# Antibody Fv variants against a cyanobacterial HicB antitoxin

The target was a type II toxin-antitoxin system HicB family antitoxin from Cyanobacteriota, possibly a single domain of it.

Target sequence: MVQEVTRDEPLYSCIVPLNSLTGNQEEELTTFGTSAQKAITQAEQILANNYCCDAAKIQKLMKLSRIEYLSPWCSPSEI

Starting Fv, numbered sequentially along each chain: VH: EVQLQQSGPVLVKPGASVKISCKASGYRFAIHFMHWVRQSNGKSLEWIGRILPGIGHTSYKHNFKDKASLTVDKSSSTAYMELHSLTSEDSAVYYCARNPYDYWGQGTTLTVSS VL: QAVVTQESALTTSPGETVTLTCRSSTGAITEDHYPNWVQEKPDHLFTGLIAGTSKRMPGVPARFSGSLIGDKAALTITGAQTEDEAIYFCALKYNGEDVFGGGTKLTVL

The predicted pose of the binder on its target:
């Protein structure tokens, strides 16, 4: 499992709603990366390994995800 | 509604440490940087540092690097600032503020007195 | 070490336009300094007005606007109101650190 490197700014977050897995409307998976793709990849790995999702389920969940651009200079913004 | 609720006023003796809390609600805590700022003598503001709660990444003003330690508890959406080796010069009102300074806590008055 | 300078006090009247300025000791202020404007009202009531030069925060009245004017960052209040009497701070970013100005006390008479 690739640990996110947290020294770089700005960052990206990937936010995946988990309500279809847990039944909890407010439950989300949040991952971070120095690029959008790194944040996405971390989310996919967690869904596979920790939530036991197969590839089809992961693809469906990731379609519901949001990517946010993060910096200490402005509010998070969706990309 | 975004809210930042800070812990109450603190009176301590020189040399002590204190931990000030800032409980956040009404937004995604993990992805918004949290700043800490102090106000001395009712006017001047000094930036202490910031933390990105989701990963615990911190940045500090150079002169606060050994004075302050920023942490979070993600499960309770609470940010913390610990201040070390306090002197009377650390007496101030301390604030948490969400980046980019849009919402602020109510302030925590710290009095360091012998 | 950067120093951020603001007018110590300004006086205006209801309905007038007033501009507060923020100057950097390092030279001209640019978008990359990310000028922020914050209002302090009595009893330590702080709220953000403007982020990143000109972006008005949600819920902030339209009479507040931010800009760069010459070498300075500026907060303009178009049609000042008596409730705008407050202290206004700017903050600039330098090498990942934030520096606040000394604050401008705005009196509305």
């Amino acid at each position: 499992m690739v640990q996110e490197v947290t020294r770089d700014e700005p960052l990206y977050s990937c936010i995946v709603p988990l309500n279809s897995l847990t039944g909890n409307q407010e439950e989300e998976l949040t991952t971070f990366g120095t690029s959008a793709q790194k944040a996405i990849t971390q989310a996919e790995q967690i869904l596979a390994n920790n939530y036991c999702c197969d590839a089809a389920k992961i693809q469906k969940l990731m379609k519901l995800s949001r990517i946010e651009y993060l910096s200490p200079w402005c509010s998070p913004s969706e990309i | 509604e975004v809210q930042l609720q800070q812990s109450g006023p603190v009176l301590v003796k020189p040399g002590a440490s204190v931990k000030i809390s800032c409980k956040a609600s009404g937004y995604r805590f993990a992805i918004h940087f949290m700043h800490w700022v102090r106000q001395s003598n009712g006017k001047s503001l000094e930036w202490i540092g910031r933390i990105l709660p989701g990963i615990g990444h911190t940045s500090y003003k150079h002169n606060f690097k050994d004075k302050a330690s920023l942490t979070v508890d993600k499960s309770s959406s609470t940010a913390y600032m610990e201040l070390h080796s306090l002197t009377s010069e650390d007496s101030a009102v301390y604030y948490c503020a969400r980046n980019p300074y849009d919402y602020w806590g109510q302030g925590t008055t710290l009095t360091v007195s012998s | 070490q950067a120093v951020v300078t603001q007018e110590s006090a300004l006086t205006t009247s209801p309905g007038e336009t007033v501009t507060l300025t923020c100057r950097s000791s390092t030279g001209a202020i640019t978008e990359d300094h990310y000028p922020n404007w914050v209002q302090e009202k009595p009893d330590h009531l702080f709220t953000g007005l403007i982020a990143g030069t000109s972006k008005r925060m949600p819920g902030v009245p339209a009479r507040f606007s931010g800009s760069l004017i010459g070498d300075k960052a500026a907060l303009t209040i178009t049609g000042a109101q008596t409730e705008d009497e407050a202290i206004y701070f700017c903050a600039l970013k330098y090498n990942g650190e934030d520096v606040f100005g000394g604050g401008t006390k705005l009196t509305v008479l």

All structures and effects below were computed, and none was confirmed by experiment.

## VH Arg28Ala and Arg50Gln

VH Arg28Ala with Arg50Gln was predicted to impair binding relative to the starting design, the first incumbent. VH Arg28, in CDR-H1, had formed a salt bridge with target Glu28, while VH Arg50, in CDR-H2, had rested against target Pro72. Alanine cannot supply that charge pairing, but the variant could not be placed reliably on the target, and the two effects could not be separated.

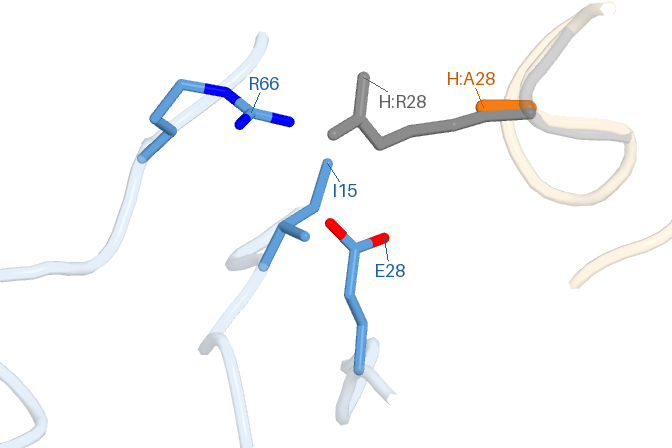
VH Arg28Ala overlaid on the earlier pose near target Ile15, Glu28 and Arg66, with the old side chain gray, the new one orange and target residues blue. Here and below, any dashes link polar atoms that lie close in one sampled model; the text counts only contacts that most of the models share.

## VH Leu52Arg

Under VH Leu52Arg, predicted affinity moved downward. This CDR-H2 leucine had only grazed target Leu11, Phe32 and Leu70. The variant's binding geometry was uncertain, but a long, charged side chain plausibly suited that hydrophobic patch poorly.

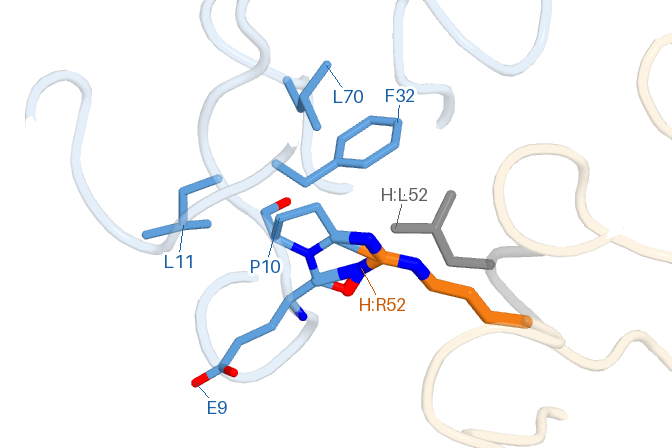
VH Leu52Arg with target Leu11, Phe32 and Leu70.

## VH Arg28Ile, Ile31Val, Gly54Pro and Asn99Lys

VH Arg28Ile, Ile31Val, Gly54Pro and Asn99Lys left the Fv a weaker predicted binder, with no dependable placement. Besides removing the salt-bridging arginine, they shortened VH Ile31, which had nestled among target Phe32, Glu68, Leu70 and Pro76, and stiffened CDR-H2 beside target Phe32. They also replaced VH Asn99, the CDR-H3 residue hydrogen-bonded to the backbone of target Ser71 and Cys74. Any of these could have contributed.

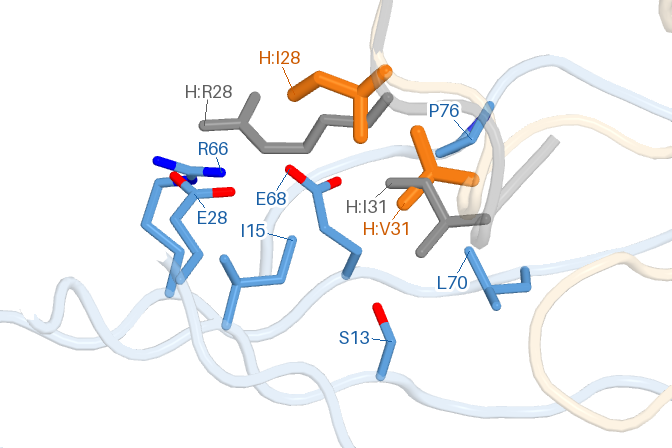
VH Ile31Val and Arg28Ile overlaid on the earlier pose near target Ile15, Glu28, Leu70 and Pro76.

## VH Gly54Phe, Ile55Tyr and Asn99Met with VL Tyr34Gly

The predicted effect of VH Gly54Phe, Ile55Tyr and Asn99Met with VL Tyr34Gly was unfavorable for binding. Two aromatic rings entered CDR-H2, where VH Ile55 had already met target Phe32. Methionine lacked the hydrogen-bonding amide of VH Asn99, and glycine removed the CDR-L1 ring that had leaned on target Trp73. No trustworthy arrangement emerged to show which mattered.

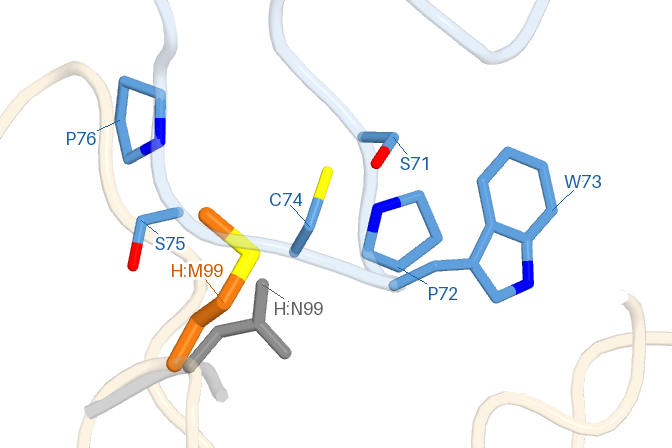
VH Asn99Met overlaid on the earlier pose beside target Ser71 through Pro76.

## VH Arg28Gln with VL Tyr34Leu

VH Arg28Gln with VL Tyr34Leu was expected to weaken binding. Glutamine kept polarity but lacked the charge that had paired with target Glu28, and leucine offered no aromatic face to target Trp73. Either loss was a plausible cause, although the complex was too uncertain to inspect.

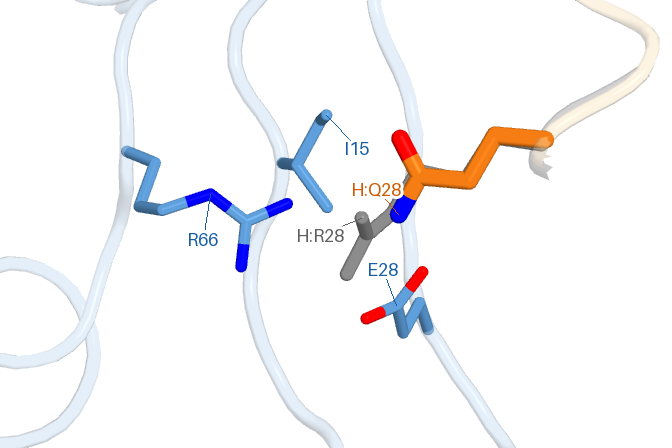
VH Arg28Gln overlaid on the earlier pose near target Ile15, Glu28 and Arg66.

## VL Gly96Asp

Under VL Gly96Asp, modelled affinity moved upward, and the variant became the incumbent. Neither glycine nor aspartate at this CDR-L3 position touched the target consistently, so the contacts did not explain the gain.

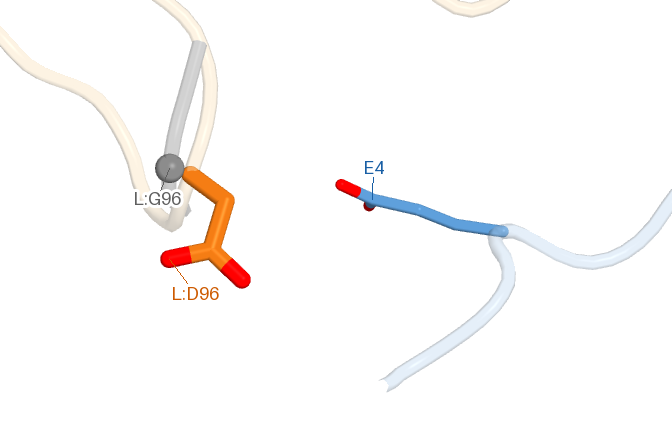
VL Gly96Asp with target Glu4.

## VH Arg28Asn

VH Arg28Asn left the Fv a much weaker predicted binder, without a well-defined complex. In the incumbent, the arginine had lain along target Ile15 and paired with target Glu28, despite the like charge of target Arg66 nearby. This lone substitution suggested that its reach and positive charge mattered, consistent with the earlier variants carrying alanine, isoleucine or glutamine here.

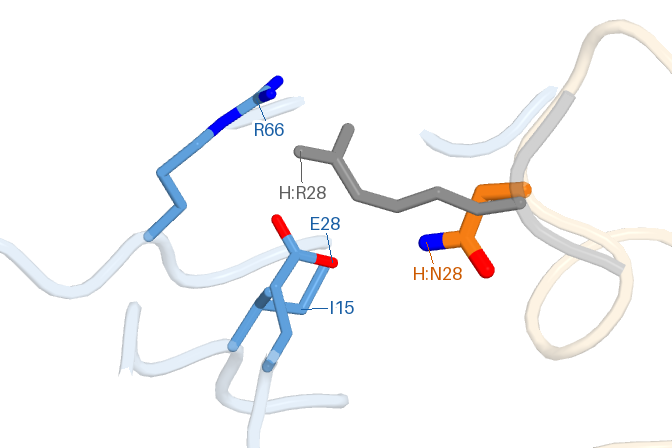
VH Arg28Asn overlaid on the earlier pose near target Ile15, Glu28 and Arg66.

## VH Tyr101Phe with VL Asp98Pro

The computed effect of VH Tyr101Phe with VL Asp98Pro was strongly favorable for binding, and both were carried forward. VL Pro98 settled against target Trp73, where aspartate had made no lasting contact. VH position 101, in CDR-H3, stayed clear of the target with either ring. Elsewhere, VH Leu52 closed on target Phe32, and VH Asn99 lost a hydrogen bond to the target Pro72 backbone. Proline sits well against aromatic rings, which may explain the gain, but neither substitution was tried alone.

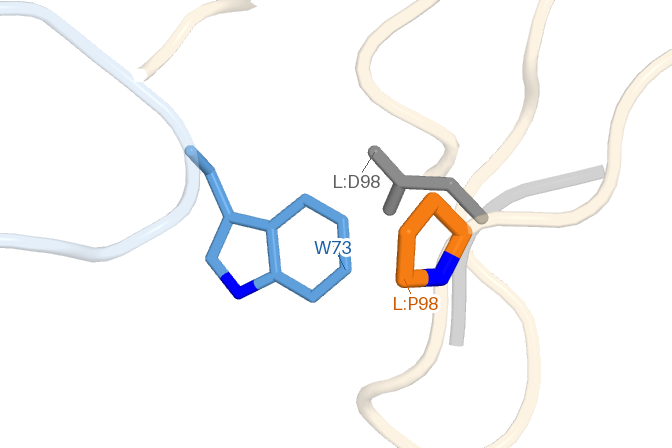
VL Asp98Pro with target Trp73.

## VH Ile31Tyr and Asp102Glu

VH Ile31Tyr with Asp102Glu was predicted to impair binding severely. Isoleucine had contacted target Phe32, Leu70 and Pro76. Tyrosine kept Phe32 but otherwise lay against target Ser13, Ile15 and Thr30, hydrogen-bonding to the last. VH Arg28 left target Ile15 and Glu28 for a salt bridge with target Glu68, and VH Leu52 withdrew from target Phe32. VH position 102 only brushed target Ser75, before and after. The larger ring may have displaced its neighbors, though its effect was not isolated.

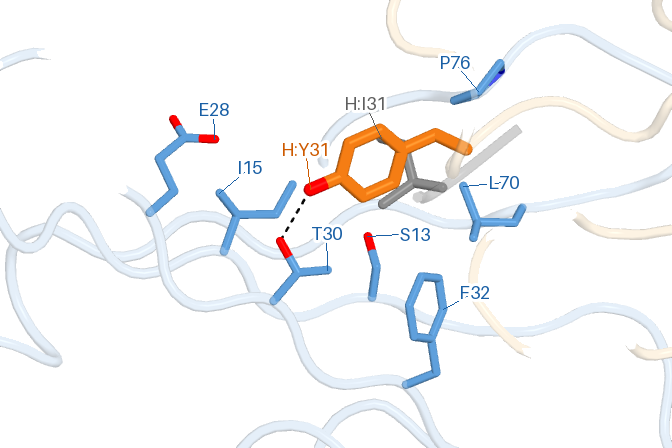
VH Ile31Tyr with target Ser13, Ile15, Thr30, Phe32, Leu70 and Pro76.

## VH Gly54Ser with VL Asp96Thr

Under VH Gly54Ser and VL Asp96Thr, predicted affinity fell steeply, and the model could not settle on a placement. VH Gly54 had skimmed target Phe32, while VL Asp96 had by now come to lie against target Arg7, close to target Asp8. Losing either glycine's backbone freedom or the negative charge beside the arginine could have been responsible.

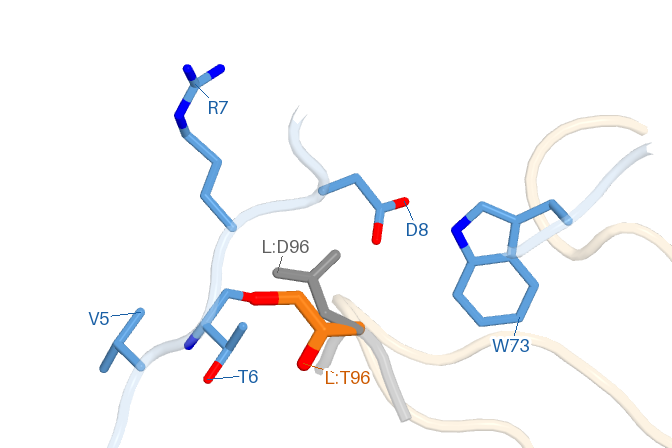
VL Asp96Thr with target Val5, Arg7, Asp8 and Trp73.

## VH Ala30Leu and His57Leu with VL His33Asn and Tyr94Leu

VH Ala30Leu and His57Leu with VL His33Asn and Tyr94Leu made the Fv a stronger predicted binder and the new incumbent. VH Leu30 reached target Thr30, whereas alanine had only grazed target Phe32. VH Leu57 met target Val5, where histidine had held no stable contact. Neither VL position engaged the target before or after, although VL Tyr34 gained contact with target Cys74. Extra nonpolar contact from the VH leucines was a reasonable explanation, but no single substitution could be credited.

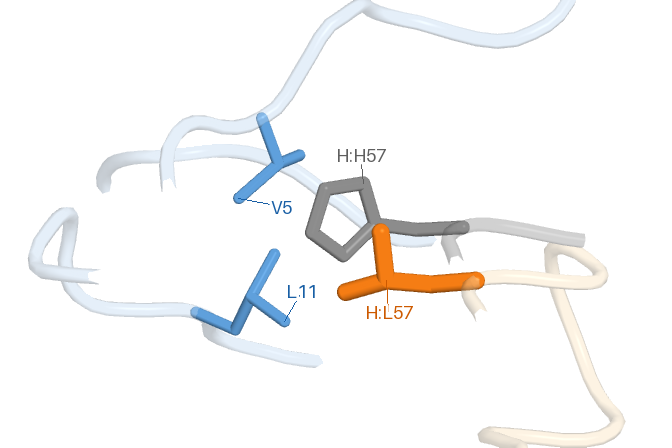
VH His57Leu with target Val5 and Leu11.

## VL Asn95Ala and Glu97Lys

The predicted effect of VL Asn95Ala with Glu97Lys was about neutral for binding, so the incumbent stayed. Alanine gave up a marginal contact with target Arg7. Lysine skimmed target Glu4 and Trp73, where glutamate had skimmed Arg7 and Trp73. These CDR-L3 positions seemed peripheral enough to tolerate even a charge reversal.

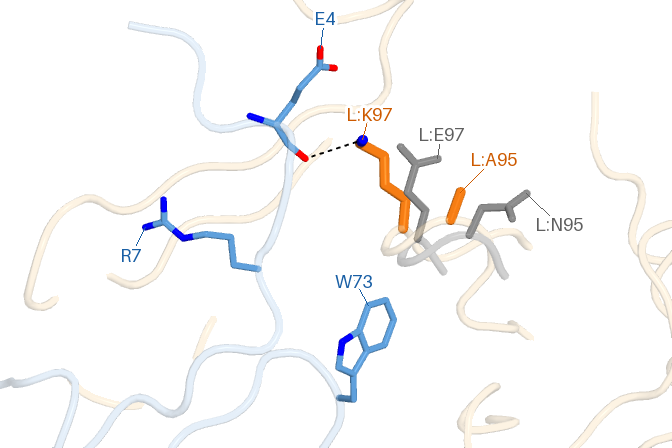
VL Glu97Lys and Asn95Ala with target Glu4, Arg7 and Trp73.

## VH Leu30Ile with VL Asp96Ser

VH Leu30Ile with VL Asp96Ser was predicted to impair binding. Isoleucine still touched target Thr30. Serine remained against target Arg7 and hydrogen-bonded to target Asp8, but lost the salt bridge that aspartate had formed with Arg7 in the incumbent. VH Ile31, VH Ile55 and VL Tyr34 also lost contact with target Ile15, Leu11 and Cys74, respectively. The charge pair may have been worth more than the hydrogen bond, though isoleucine's branching could also have shifted CDR-H1.

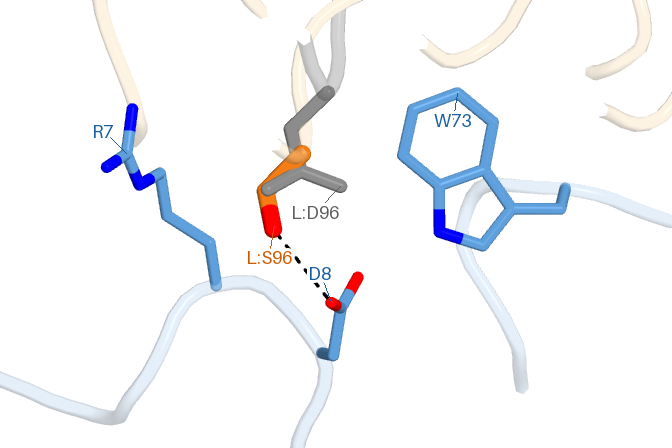
VL Asp96Ser with target Arg7, Asp8 and Trp73.

## VH Leu30Met

Under VH Leu30Met, computed affinity hardly moved, and leucine was retained. Methionine met target Thr30 as leucine had, suggesting that either nonpolar side chain could cover this spot.

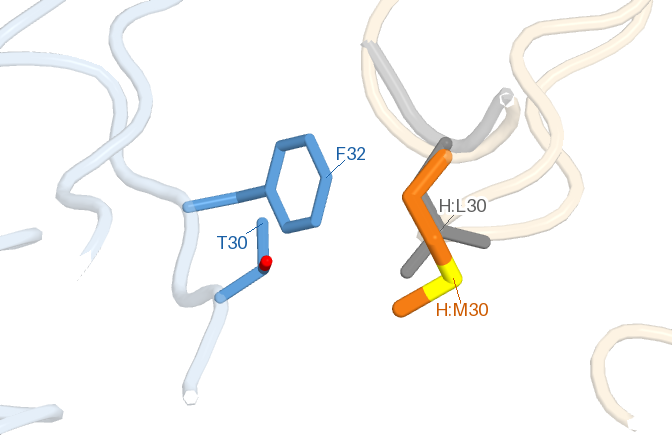
VH Leu30Met with target Thr30 and Phe32.

## VH Arg50Tyr

VH Arg50Tyr left the Fv an about equally good predicted binder and was not adopted. Tyrosine rested on target Pro72 just as arginine had, so positive charge appeared dispensable here. VH Phe33 gained contact with target Leu70, while VH Leu30 eased away from target Thr30 and VL Asp96 from target Arg7, changes that may have canceled out.

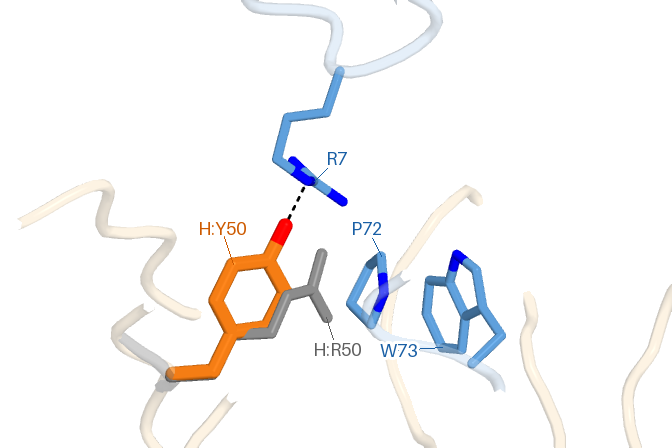
VH Arg50Tyr with target Arg7, Pro72 and Trp73.

## VH Gly54Ile and Asp102Glu

The modelled effect of VH Gly54Ile with Asp102Glu was unfavorable for binding. VH Ile54 pressed against target Thr30, Thr31 and Phe32, where glycine had hardly made contact. However, VH Ile31 lost target Ile15 and Phe32, and VH Ile55 lost target Leu11. The added bulk may have pushed these neighbors away. VH Glu102 again only brushed target Ser75, but its contribution could not be excluded.

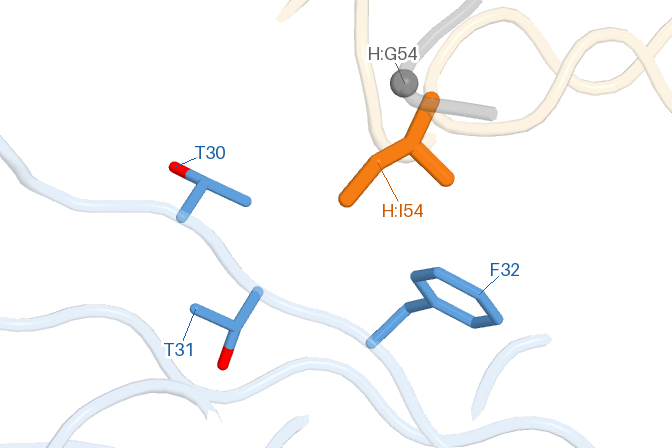
VH Gly54Ile with target Thr30, Thr31 and Phe32.

## The final design and what the predictions favored

The best design carried VH Ala30Leu, His57Leu and Tyr101Phe with VL His33Asn, Tyr94Leu, Gly96Asp and Asp98Pro. It was predicted to bind far better than the start, with a confidently modelled interface.

Final sequence: VH: EVQLQQSGPVLVKPGASVKISCKASGYRFLIHFMHWVRQSNGKSLEWIGRILPGIGLTSYKHNFKDKASLTVDKSSSTAYMELHSLTSEDSAVYYCARNPFDYWGQGTTLTVSS VL: QAVVTQESALTTSPGETVTLTCRSSTGAITEDNYPNWVQEKPDHLFTGLIAGTSKRMPGVPARFSGSLIGDKAALTITGAQTEDEAIYFCALKLNDEPVFGGGTKLTVL

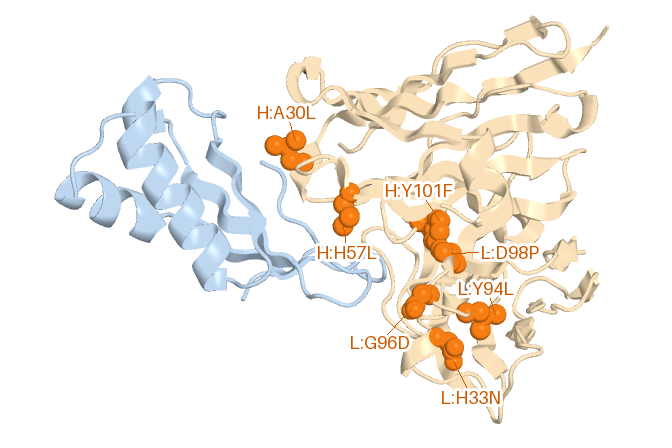
The whole final complex, with the target pale blue, the binder pale orange and side chains that differ from the start as orange spheres.

On the target's strands, the predictions favored arginine at VH 28, pairing with target Glu28, and moderately sized nonpolar residues nearby. VH Ile31 and Ile55 covered the patch around target Phe32, and leucine or methionine at VH 30 met target Thr30.

Along the target loop from Ser71 to Pro76, they favored an amide at VH 99 for backbone hydrogen bonds, flanked by the rings of VH His32, Phe33 and Pro100. Arginine or tyrosine served at VH 50. VL Tyr34, Lys93 and Pro98 surrounded target Trp73. Near the target's N-terminus, the preferred design placed VH Leu57 against target Val5 and an acid at VL 96 against target Arg7.

The clearest changes to avoid were replacing VH Arg28 and putting arginine at VH 52. Tyrosine at VH 31, glutamate at VH 102, and any tested replacement of VH Gly54, VH Asn99, VL Tyr34 or VL Asp96 also accompanied weaker predicted binding, though only in combinations. New contacts were not favored when established ones were lost in exchange.